# Reshaping an antibody against a putative adenylate kinase

The surface this antibody covers on the putative adenylate kinase of *Methanosarcina mazei* is mostly helical, with some loop and strand. It mixes charged side chains, many of them acidic, with aromatic and aliphatic ones.

Target sequence: MLIGLTGTPGTGKTSVSKLLEKRRGWKVVYLNDLIKEEHLYSEVDEERDSVIADMELIRERLSGILEEEKGQHAEKAKVNGEEKENITIIESHLAHYITDIVIVLRAYPPELKKRLEKRGYSEEKINENAEAESIDLILAEAFEWCKKVFEVNTTGRTAEETLGDVEKIIDYILAGKENELQEYIPGSLDWIDSVP

Starting antibody Fv: VH: EVQLVQSGAEVKKPGASVKVSCKASGYTFTSYAIHWVRQAPGQGLEWIGWINAGNGNTKYSQKFKGRATLTADTSTSTAYLELSSLRSEDTAVYYCARGTYYKPFDYWGQGTLVTVSS VL: DIVMTQSPDSLAVSLGERATINCKSSQSVLYSSYDKNYLAWYQQKPGQPPKLLIYWASTRESGVPDRFSGSGSGTDFTLTISSLQAEDVAVYYCQQYYSTPTFGQGTKVEIK

Co-folded model of the target and the binder:
């Protein structure tokens, strides 16, 4: 099972993903790093200091990773006498373009600004991402591309508390109980007035 | 087949309230927001607000905040717009639209004409 | 709020000819990290609700004929009908969804 973990920069995607690996042993693919390290892009946008991802190269590479994970999971299941779903997490602000199931992390824009300042972002980038968060930009894209979308508010919460929500969502999906995830239905947050 | 079916036309006096219904079918009602958009006769389109049908959360255009109330009944898959303190400039066709508030409005109700006249 | 301004207000075009509608936003609706323009086009025929034609500035909605195309970026956008058909007589609206949704004033397209 492939699950995207996405959100505006600074919402805690990386921290939560690392905790998922540690606590649950699930495979996490840090997609932005993979794209850069393996040159899964068609061009470089020097003006914006970014790369234009090549979705075909990414899908091919992920297909190989998923086949490797299936082989390892099936062998472990035979040895242990357990039959558990194999979980792979795609961590990226691009994850919602390539997964059918996505969890979108959200943060109150003033808090997001503070997080990004600590990471050394420029004022222009901080303002752009705070505005994007206030208008639900990433969430709106997730709804277009993904079959199942869940929303988690990280405002005022630790990475461990956010991890609990993410684990609940995934565990409920695995149990066929996603219709009980009313708390995580998108559209519950309204922060448009939080950005000048 | 996704369908949004609205209640019939209304005639109201200034100062009254109106409540328009929008019954959804053909999709999971609680997984989408319902937006409300109005169009005065011969005029363009004006966004009023949205309601998350799954949890009841709302957002309103500043122009309508305090006068518009959006609700949803998950048992009947029906969204409602209530507009209070009606004035003649509120005469319009009122549409419900499915979109997620995250993407443009892909399905629209047939519209409900609300006429406010003394 | 982001103000959307269309031009022209009305347009008369002969059958089979090209119709071009412009839309300008008061601020950019481009999220540069994804190279995505948060702009949609709607068609509205008399007595009917609007119908979604184009979203993300250039992506056609399912079932929309190939003669409809969208282009532009940032603040300047265009809807083109490459060969006008009789059934294309309508009012066309642009709409941004980068923030609180707002619509252009509409462009009426008629047969010359």
């Amino acid at each position: 099972m492939l699950i995207g973990l996405t959100g505006t920069p600074g919402t805690g995607k990386t921290s939560v993903s690392k905790l998922l690996e540690k606590r649950r042993g699930w495979k996490v693919v840090y997609l932005n790093d993979l794209i850069k390290e393996e040159h899964l892009y068609s061009e470089v946008d020097e003006e914006r200091d970014s790369v234009i991802a090549d979705m075909e190269l990414i899908r091919e590479r992920l297909s190989g990773i998923l086949e490797e994970e299936k082989g390892q999971h099936a062998e472990k299941a035979k040895v242990n006498g357990e039959e558990k779903e194999n979980i792979t997490i795609i961590e990226s602000h691009l994850a919602h373009y390539i997964t059918d199931i996505v969890i979108v992390l959200r943060a109150y824009p003033p808090e997001l600004k503070k997080r990004l300042e600590k990471r050394g972002y420029s004022e222009e980038k901080i303002n752009e991402n705070a505005e994007a968060e206030s208008i639900d930009l990433i969430l709106a894209e997730a709804f277009e591309w993904c079959k199942k979308v869940f929303e988690v508010n990280t405002t005022g919460r630790t990475a461990e508390e956010t991890l609990g929500d993410v684990e609940k969502i995934i565990d409920y999906i695995l149990a066929g109980k996603e219709n009980e995830l009313q708390e995580y239905i998108p559209g519950s947050l309204d922060w448009i007035d939080s950005v000048p | 087949e996704v369908q949004l079916v609205q209640s019939g036309a209304e005639v109201k006096k200034p100062g009254a309230s109106v409540k328009v219904s929008c019954k959804a079918s053909g999709y999971t009602f609680t997984s989408y927001a319902i937006h409300w958009v109005r169009q005065a006769p011969g005029q363009g389109l004006e966004w009023i607000g949205w309601i998350n049908a799954g949890n009841g959360n709302t957002k309103y255009s500043q122009k309508f905040k305090g006068r518009a109330t959006l609700t949803a009944d998950t048992s009947t898959s029906t969204a409602y717009l209530e507009l209070s303190s009606l004035r003649s400039e509120d005469t319009a066709v009122y549409y419900c639209a499915r979109g997620t508030y995250y993407k443009p409005f892909d399905y629209w109700g047939q519209g409900t004409l609300v006429t406010v006249s003394s | 709020d982001i103000v959307m301004t269309q031009s022209p207000d009305s347009l008369a075009v002969s059958l089979g000819e090209r119709a071009t509608i412009n839309c300008k936003s008061s601020q950019s609706v481009l999220y540069s990290s994804y190279d995505k323009n948060y702009l949609a086009w709607y068609q509205q025929k008399p007595g009917q609700p609007p119908k979604l034609l184009i979203y993300w500035a250039s992506t056609r909605e399912s079932g929309v004929p190939d003669r409809f195309s969208g282009s532009g970026s940032g603040t300047d956008f265009t809807l083109t009908i490459s060969s006008l058909q009789a059934e294309d007589v309508a009012v066309y609206y642009c709409q941004q969804y980068y923030s609180t949704p707002t619509f252009g004033q509409g462009t009426k397209v008629e047969i010359k």

Antibody residues carry the prefix VH or VL, and residues without a prefix belong to the target. Numbering runs sequentially along each chain and follows no antibody scheme. Each mutant is made from, and compared with, the template, meaning the best design so far. Every structure and outcome here is a computer prediction, not a laboratory measurement.

## VH N55T, VH K59N and VL Y98I

Swapping in VH N55T, VH K59N and VL Y98I is predicted to leave the antibody as poor a binder as before. The VH mutations alter polar side chains in CDR-H2, and the VL mutation removes an aromatic ring from CDR-L3. Neither design can be placed reliably on the target, so there are no contacts to compare. The starting design remains the template.

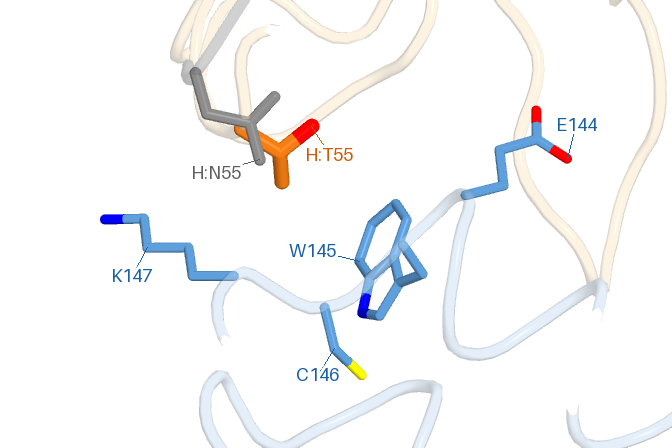
VH N55T near target E144, W145 and K147, with the old binder laid onto the new pose, the old side chain gray, the new one orange and target residues blue. In every panel, a dashed line is a polar contact in that particular model; only those that persist from model to model count as bonds in the text.

## VH A33S, VL Y34H and VL D35N

The mutant with VH A33S, VL Y34H and VL D35N is set against the template, and its predicted binding is far superior. A defined binding mode now appears. In CDR-H1, VH S33 rests against E144 and hydrogen-bonds to it, which an alanine side chain cannot do. In CDR-L1, VL H34 lies against H93 and L94, bonding to Y97 and the H93 backbone. VL N35 forms hydrogen bonds with S50 and the V51 backbone.

These polar pairings plausibly help fix the antibody's orientation, though no single mutation can take the credit. All three are carried forward.

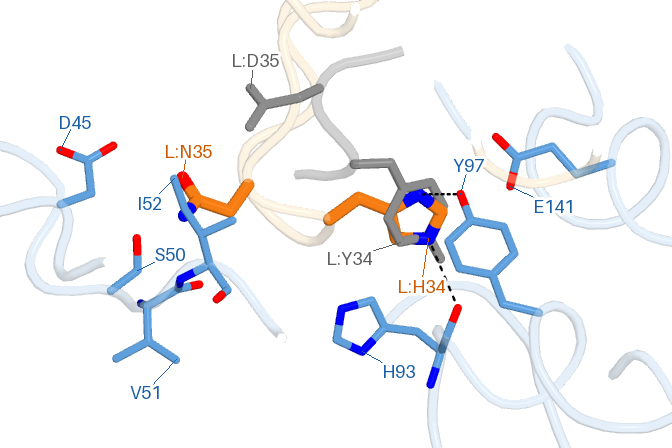
VL Y34H and VL D35N with target S50, V51, H93 and Y97.

## VH S33A, VL H34R and VL K36S

Once VH S33A, VL H34R and VL K36S are made, the modelled interaction is weakened. VH A33 still touches E144 but loses the hydrogen bond. VL R34 keeps the histidine's contacts, leans on Y97 and adds a salt bridge to E141, while VL S36 gives up a glancing contact with I52. Elsewhere, VH T100 settles against W145 and VL Y31 leaves E128.

The lost bond to E144, or the bulk of arginine, may outweigh the new salt bridge. The template is kept.

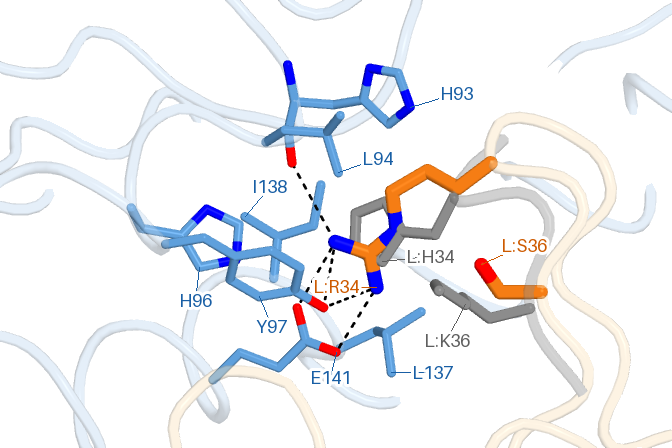
VL H34R and VL K36S with target H93, L94, Y97 and E141.

## VL Y31K and VL S32Y

Assessed for binding, the mutant with VL Y31K and VL S32Y is predicted to hold the target far less strongly than the template does. In the template's CDR-L1, VL Y31 lies across the helical residues E128, N129, A132 and L137 and hydrogen-bonds to N129. VL S32 bonds to E128 through both backbone and side chain.

The mutant has no dependable placement. A flexible lysine probably replaces the broad ring poorly, and tyrosine may crowd the serine's site. Neither mutation is retained.

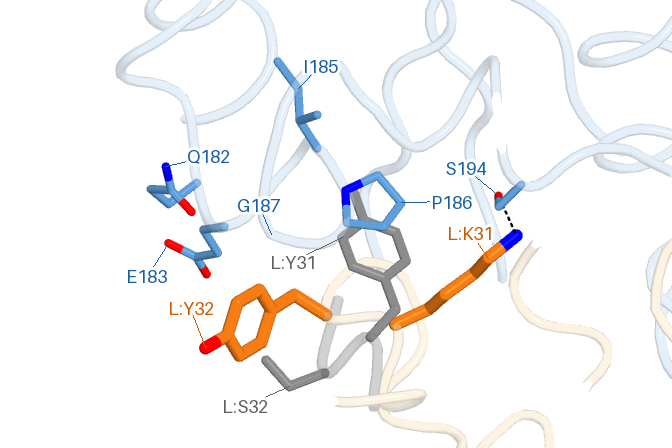
VL Y31K and VL S32Y near target Q182, E183, I185 and P186, with the old binder overlaid on the new pose.

## VH S31D and VH Y101R

Swapping in VH S31D and VH Y101R is expected to give about an equally good binder. In CDR-H3, VH Y101 sits against R59, Y97 and W145 and hydrogen-bonds to R59. VH R101 leaves R59, keeps the aromatic neighbours, forms a salt bridge with D100 and bonds to the backbones of H96, Y97, T99 and W145. In CDR-H1, VH D31 pairs with K147, where serine had no lasting partner.

The antibody also shifts, and VL H34 loses its bond to Y97, so gains and losses may cancel. The template is unchanged.

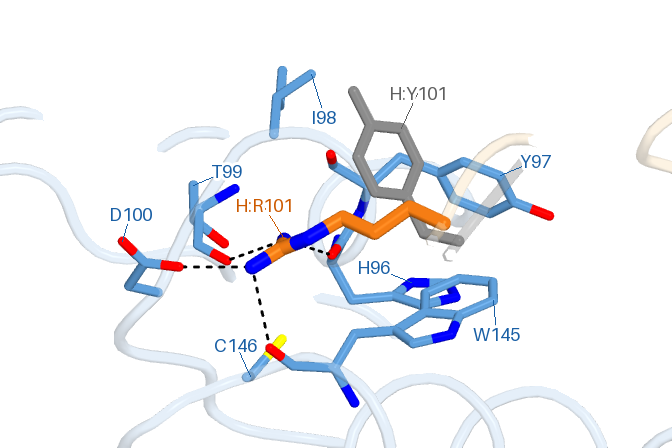
VH Y101R with target H96, Y97, T99, D100 and W145.

## VH Y101R and VH K103W

Set against the template, the mutant with VH Y101R and VH K103W is far inferior in computed binding. The hold of VH Y101 on R59, Y97 and W145 is lost, and no trustworthy arrangement replaces it. VH K103 has no stable target contact in the template, so tryptophan might act through the shape of CDR-H3, but this pair cannot show which mutation is responsible. Both are dropped.

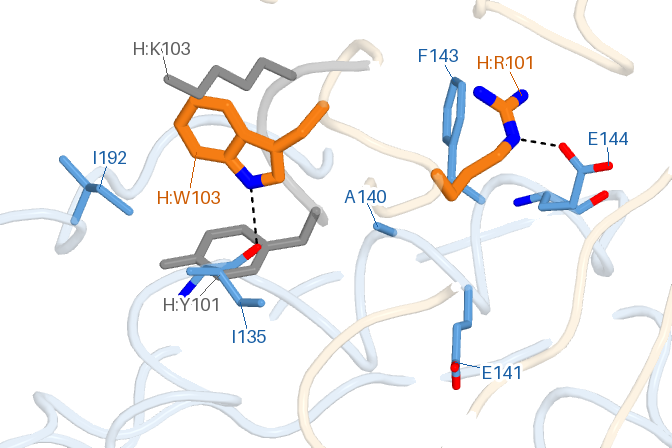
VH Y101R and VH K103W near target I135, E141, F143 and E144, with the old binder overlaid on the new pose.

## VH Y101R

Once VH Y101R is made alone, the predicted interaction is severely undermined. The tyrosine's contacts again give way to an uncertain placement, so VH K103W is not needed for that collapse. The same arginine is tolerated alongside VH S31D, which suggests that it needs support from other residues, in that case perhaps the salt bridge to K147. The template keeps its tyrosine.

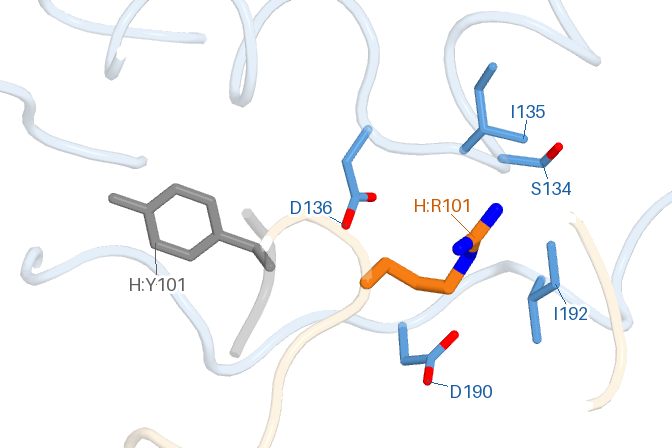
VH Y101R near target S134, I135 and D136, with the old binder overlaid on the new pose.

## VH S31D, VH G99R, VH T100G and VH Y101R

The mutant combining VH S31D, VH G99R, VH T100G and VH Y101R is predicted to bind more strongly than the template. Where glycine made no steady contact, VH R99 lies against E144 and W145 and forms a salt bridge with E144. VH R101 again trades R59 for D100 and the nearby backbone, whose carbonyls suit arginine's hydrogen-bond donors. Now VH Y102 bonds to R59 and the Y97 backbone and touches M55, although VL H34 loses its bond to Y97.

VH G100 only grazes W145, as threonine did, and VH D31, like the serine, has no stable partner. The mutations at VH 99 and 100 are all that separate this mutant from the earlier neutral pair, so together they probably help CDR-H3 accommodate VH R101. All four mutations enter the template.

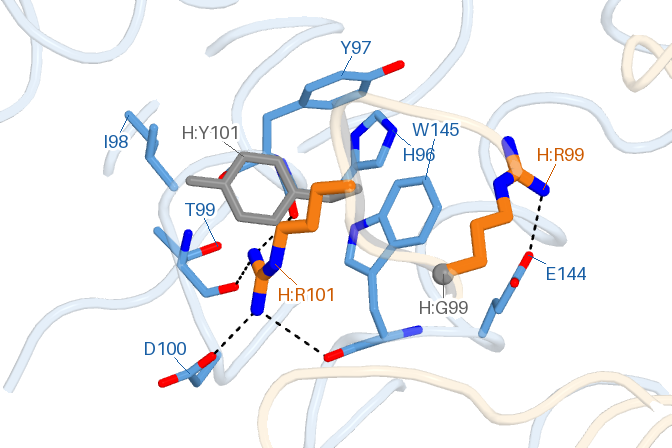
VH Y101R and VH G99R with target H96, Y97, D100, E144 and W145.

## VL N35D and VL P101R

Swapping in VL N35D and VL P101R leaves predicted binding about the same. Neither original residue engages the target consistently in this template. VL R101, in CDR-L3, gains a salt bridge to E144, and VL L30 meets R48. VL D35 touches D45 and I52 on the target's strands, bringing the two aspartates close. Their repulsion may offset the gains, or these contacts may simply matter little. The template stands.

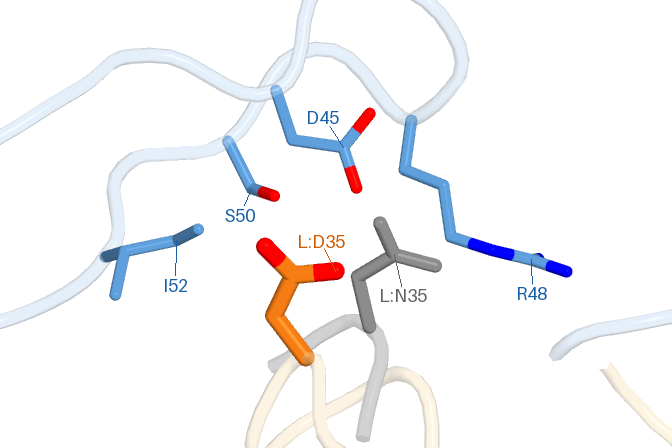
VL N35D with target D45, R48, S50 and I52.

## VH R99H

The VH R99H mutant is set against the template, and its modelled binding is practically indistinguishable. Histidine gives up the salt bridge to E144 but stays against W145, bonding to it through its own backbone. Elsewhere, VL L30 meets R48 and VL N35 bonds to S50, while VL Q27 loses its bond to E131 and VH D31 nears the like-charged D100. A salt bridge from VH 99 therefore seems dispensable. The mutation is not adopted here.

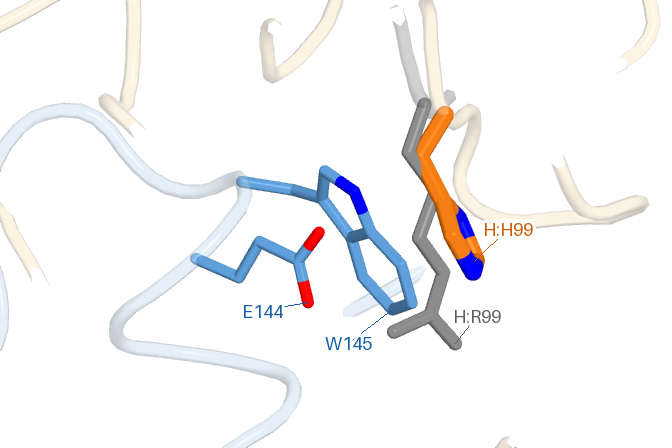
VH R99H with target E144 and W145.

## VH N57I, VH R101L and VL Y31K

Once VH N57I, VH R101L and VL Y31K are made, the computed interaction is greatly weakened. In the template, VH N57 touches F143, VH R101 holds D100 and the surrounding backbone, and VL Y31 covers the patch around N129. The mutant has no well-defined position.

Leucine cannot reproduce arginine's polar bonds, and VL Y31K again accompanies a large loss. Both are plausible causes, but neither is isolated. The template is kept.

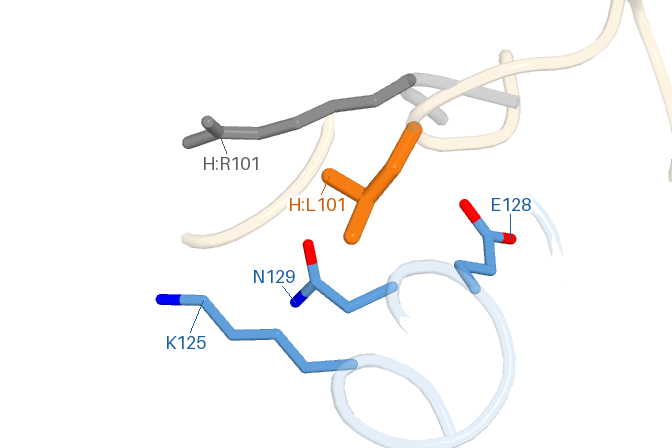
VH R101L near target K125, E128 and N129, with the old binder overlaid on the new pose.

## VH R99H, VH F105L and VL N35D

The mutant with VH R99H, VH F105L and VL N35D is predicted to bind slightly more strongly than the template. VH H99 again exchanges the E144 salt bridge for a backbone hydrogen bond to W145. VH S33 gains a bond to W145, while VL Q27 loses its bond to E131. VL D35 approaches the like-charged D45, where asparagine had no lasting contact.

Neither phenylalanine nor leucine at VH 105 engages the target, so any effect there is presumably indirect, through CDR-H3. The contacts do not clearly explain the small gain. This mutant becomes the template.

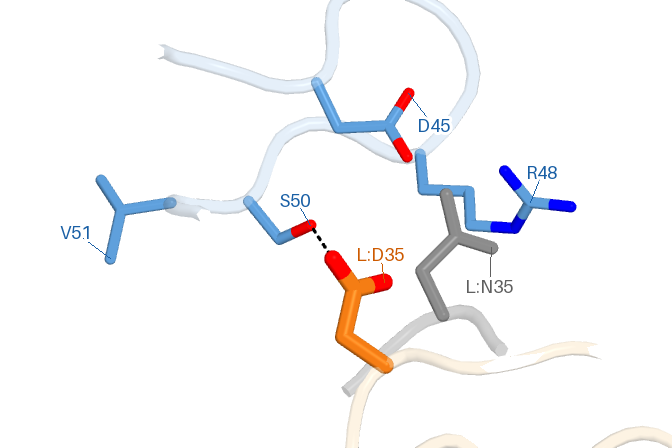
VL N35D with target D45, R48, S50 and V51.

## VH N57Y

Swapping in VH N57Y is expected to leave the antibody about as good a binder. In CDR-H2, tyrosine keeps the contact with F143 and reaches V149, but forfeits asparagine's bond to the F143 backbone. VH G100 gains a backbone bond to W145, and VL L30 and VL D35 engage R48. Meanwhile, VH S33 and VH H99 each lose an interaction with W145, and VH N55 loses its bond to the K147 backbone. The exchange appears roughly even, and the template stands.

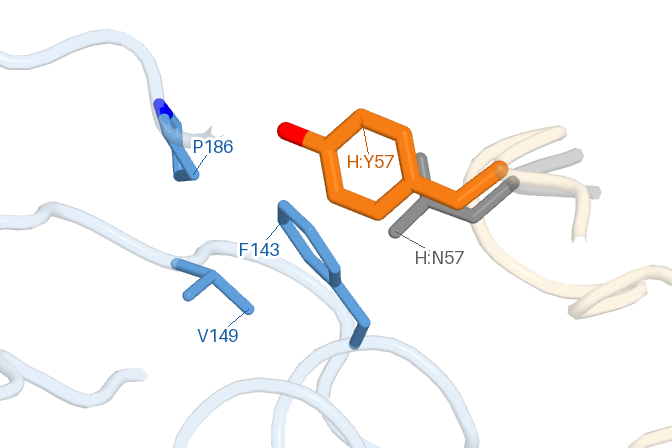
VH N57Y with target F143, V149 and P186.

## VL D35N

Set against the template, the VL D35N mutant shows much the same predicted binding. Asparagine removes the like-charge approach to D45 and hydrogen-bonds to R48. VL S33 meets P9, while VH S33 loses its bond to W145 and VL Y31 leaves E128. In this setting, VL 35 seems to accept either side chain, and the template keeps aspartate.

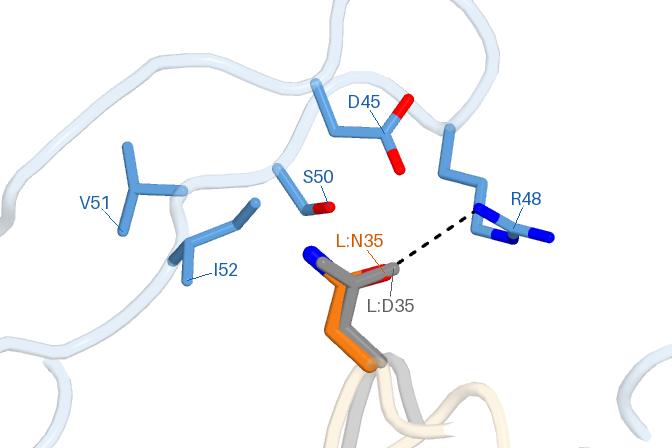
VL D35N with target D45, R48, S50 and I52.

## The resulting design

The best design overall is the mutant made with VH R99H, VH F105L and VL N35D. It is predicted to bind far better than the start, with a confidently modelled interface. Relative to the start, it carries VH S31D, VH A33S, VH G99H, VH T100G, VH Y101R, VH F105L and VL Y34H, with VL 35 back at its original aspartate.

Final sequence: VH: EVQLVQSGAEVKKPGASVKVSCKASGYTFTDYSIHWVRQAPGQGLEWIGWINAGNGNTKYSQKFKGRATLTADTSTSTAYLELSSLRSEDTAVYYCARHGRYKPLDYWGQGTLVTVSS VL: DIVMTQSPDSLAVSLGERATINCKSSQSVLYSSHDKNYLAWYQQKPGQPPKLLIYWASTRESGVPDRFSGSGSGTDFTLTISSLQAEDVAVYYCQQYYSTPTFGQGTKVEIK

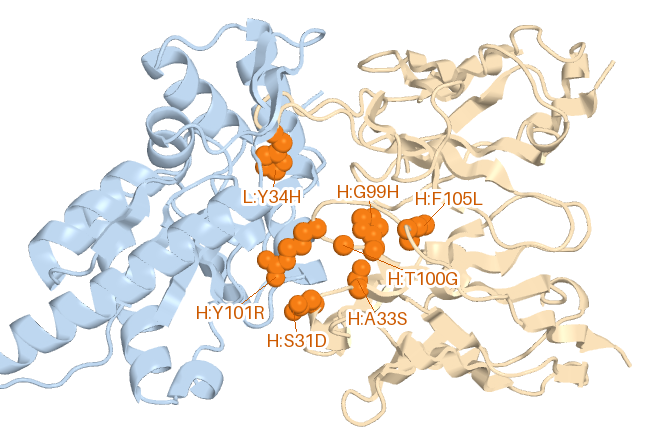
The whole final complex, with the target pale blue, the binder pale orange and side chains that differ from the start as orange spheres.

## What this target wants from a binder

Along F143 to K147, the predictions favor hydrogen bonding backed by aromatic contact. A small hydroxyl at VH 33 joins VH H35 in binding E144, VH W50 covers F143 and E144, and VH N52, VH N55 and VH N57 bond to the target backbone. Either histidine or arginine at VH 99 can lie against W145.

Around H96 to D100, they favor arginine at VH 101 beside tyrosine at VH 102, provided the preceding CDR-H3 residues change too. From the light chain, they favor an aromatic ring at VL 31 over N129 and L137, a small polar residue at VL 32 for E128, and histidine at VL 34 against H93, L94 and Y97. VL Y38 and VL Y98 add further cover over L137. There is more latitude at VL 35, which takes aspartate or asparagine, and at VH 57, which also takes tyrosine.

The predictions disfavor VH Y101R without supporting mutations, as well as the combinations that put lysine at VL 31 or remove the VH 33 hydroxyl. They also caution against judging a mutant by a new salt bridge, since several mutants gain one with no improvement in modelled binding.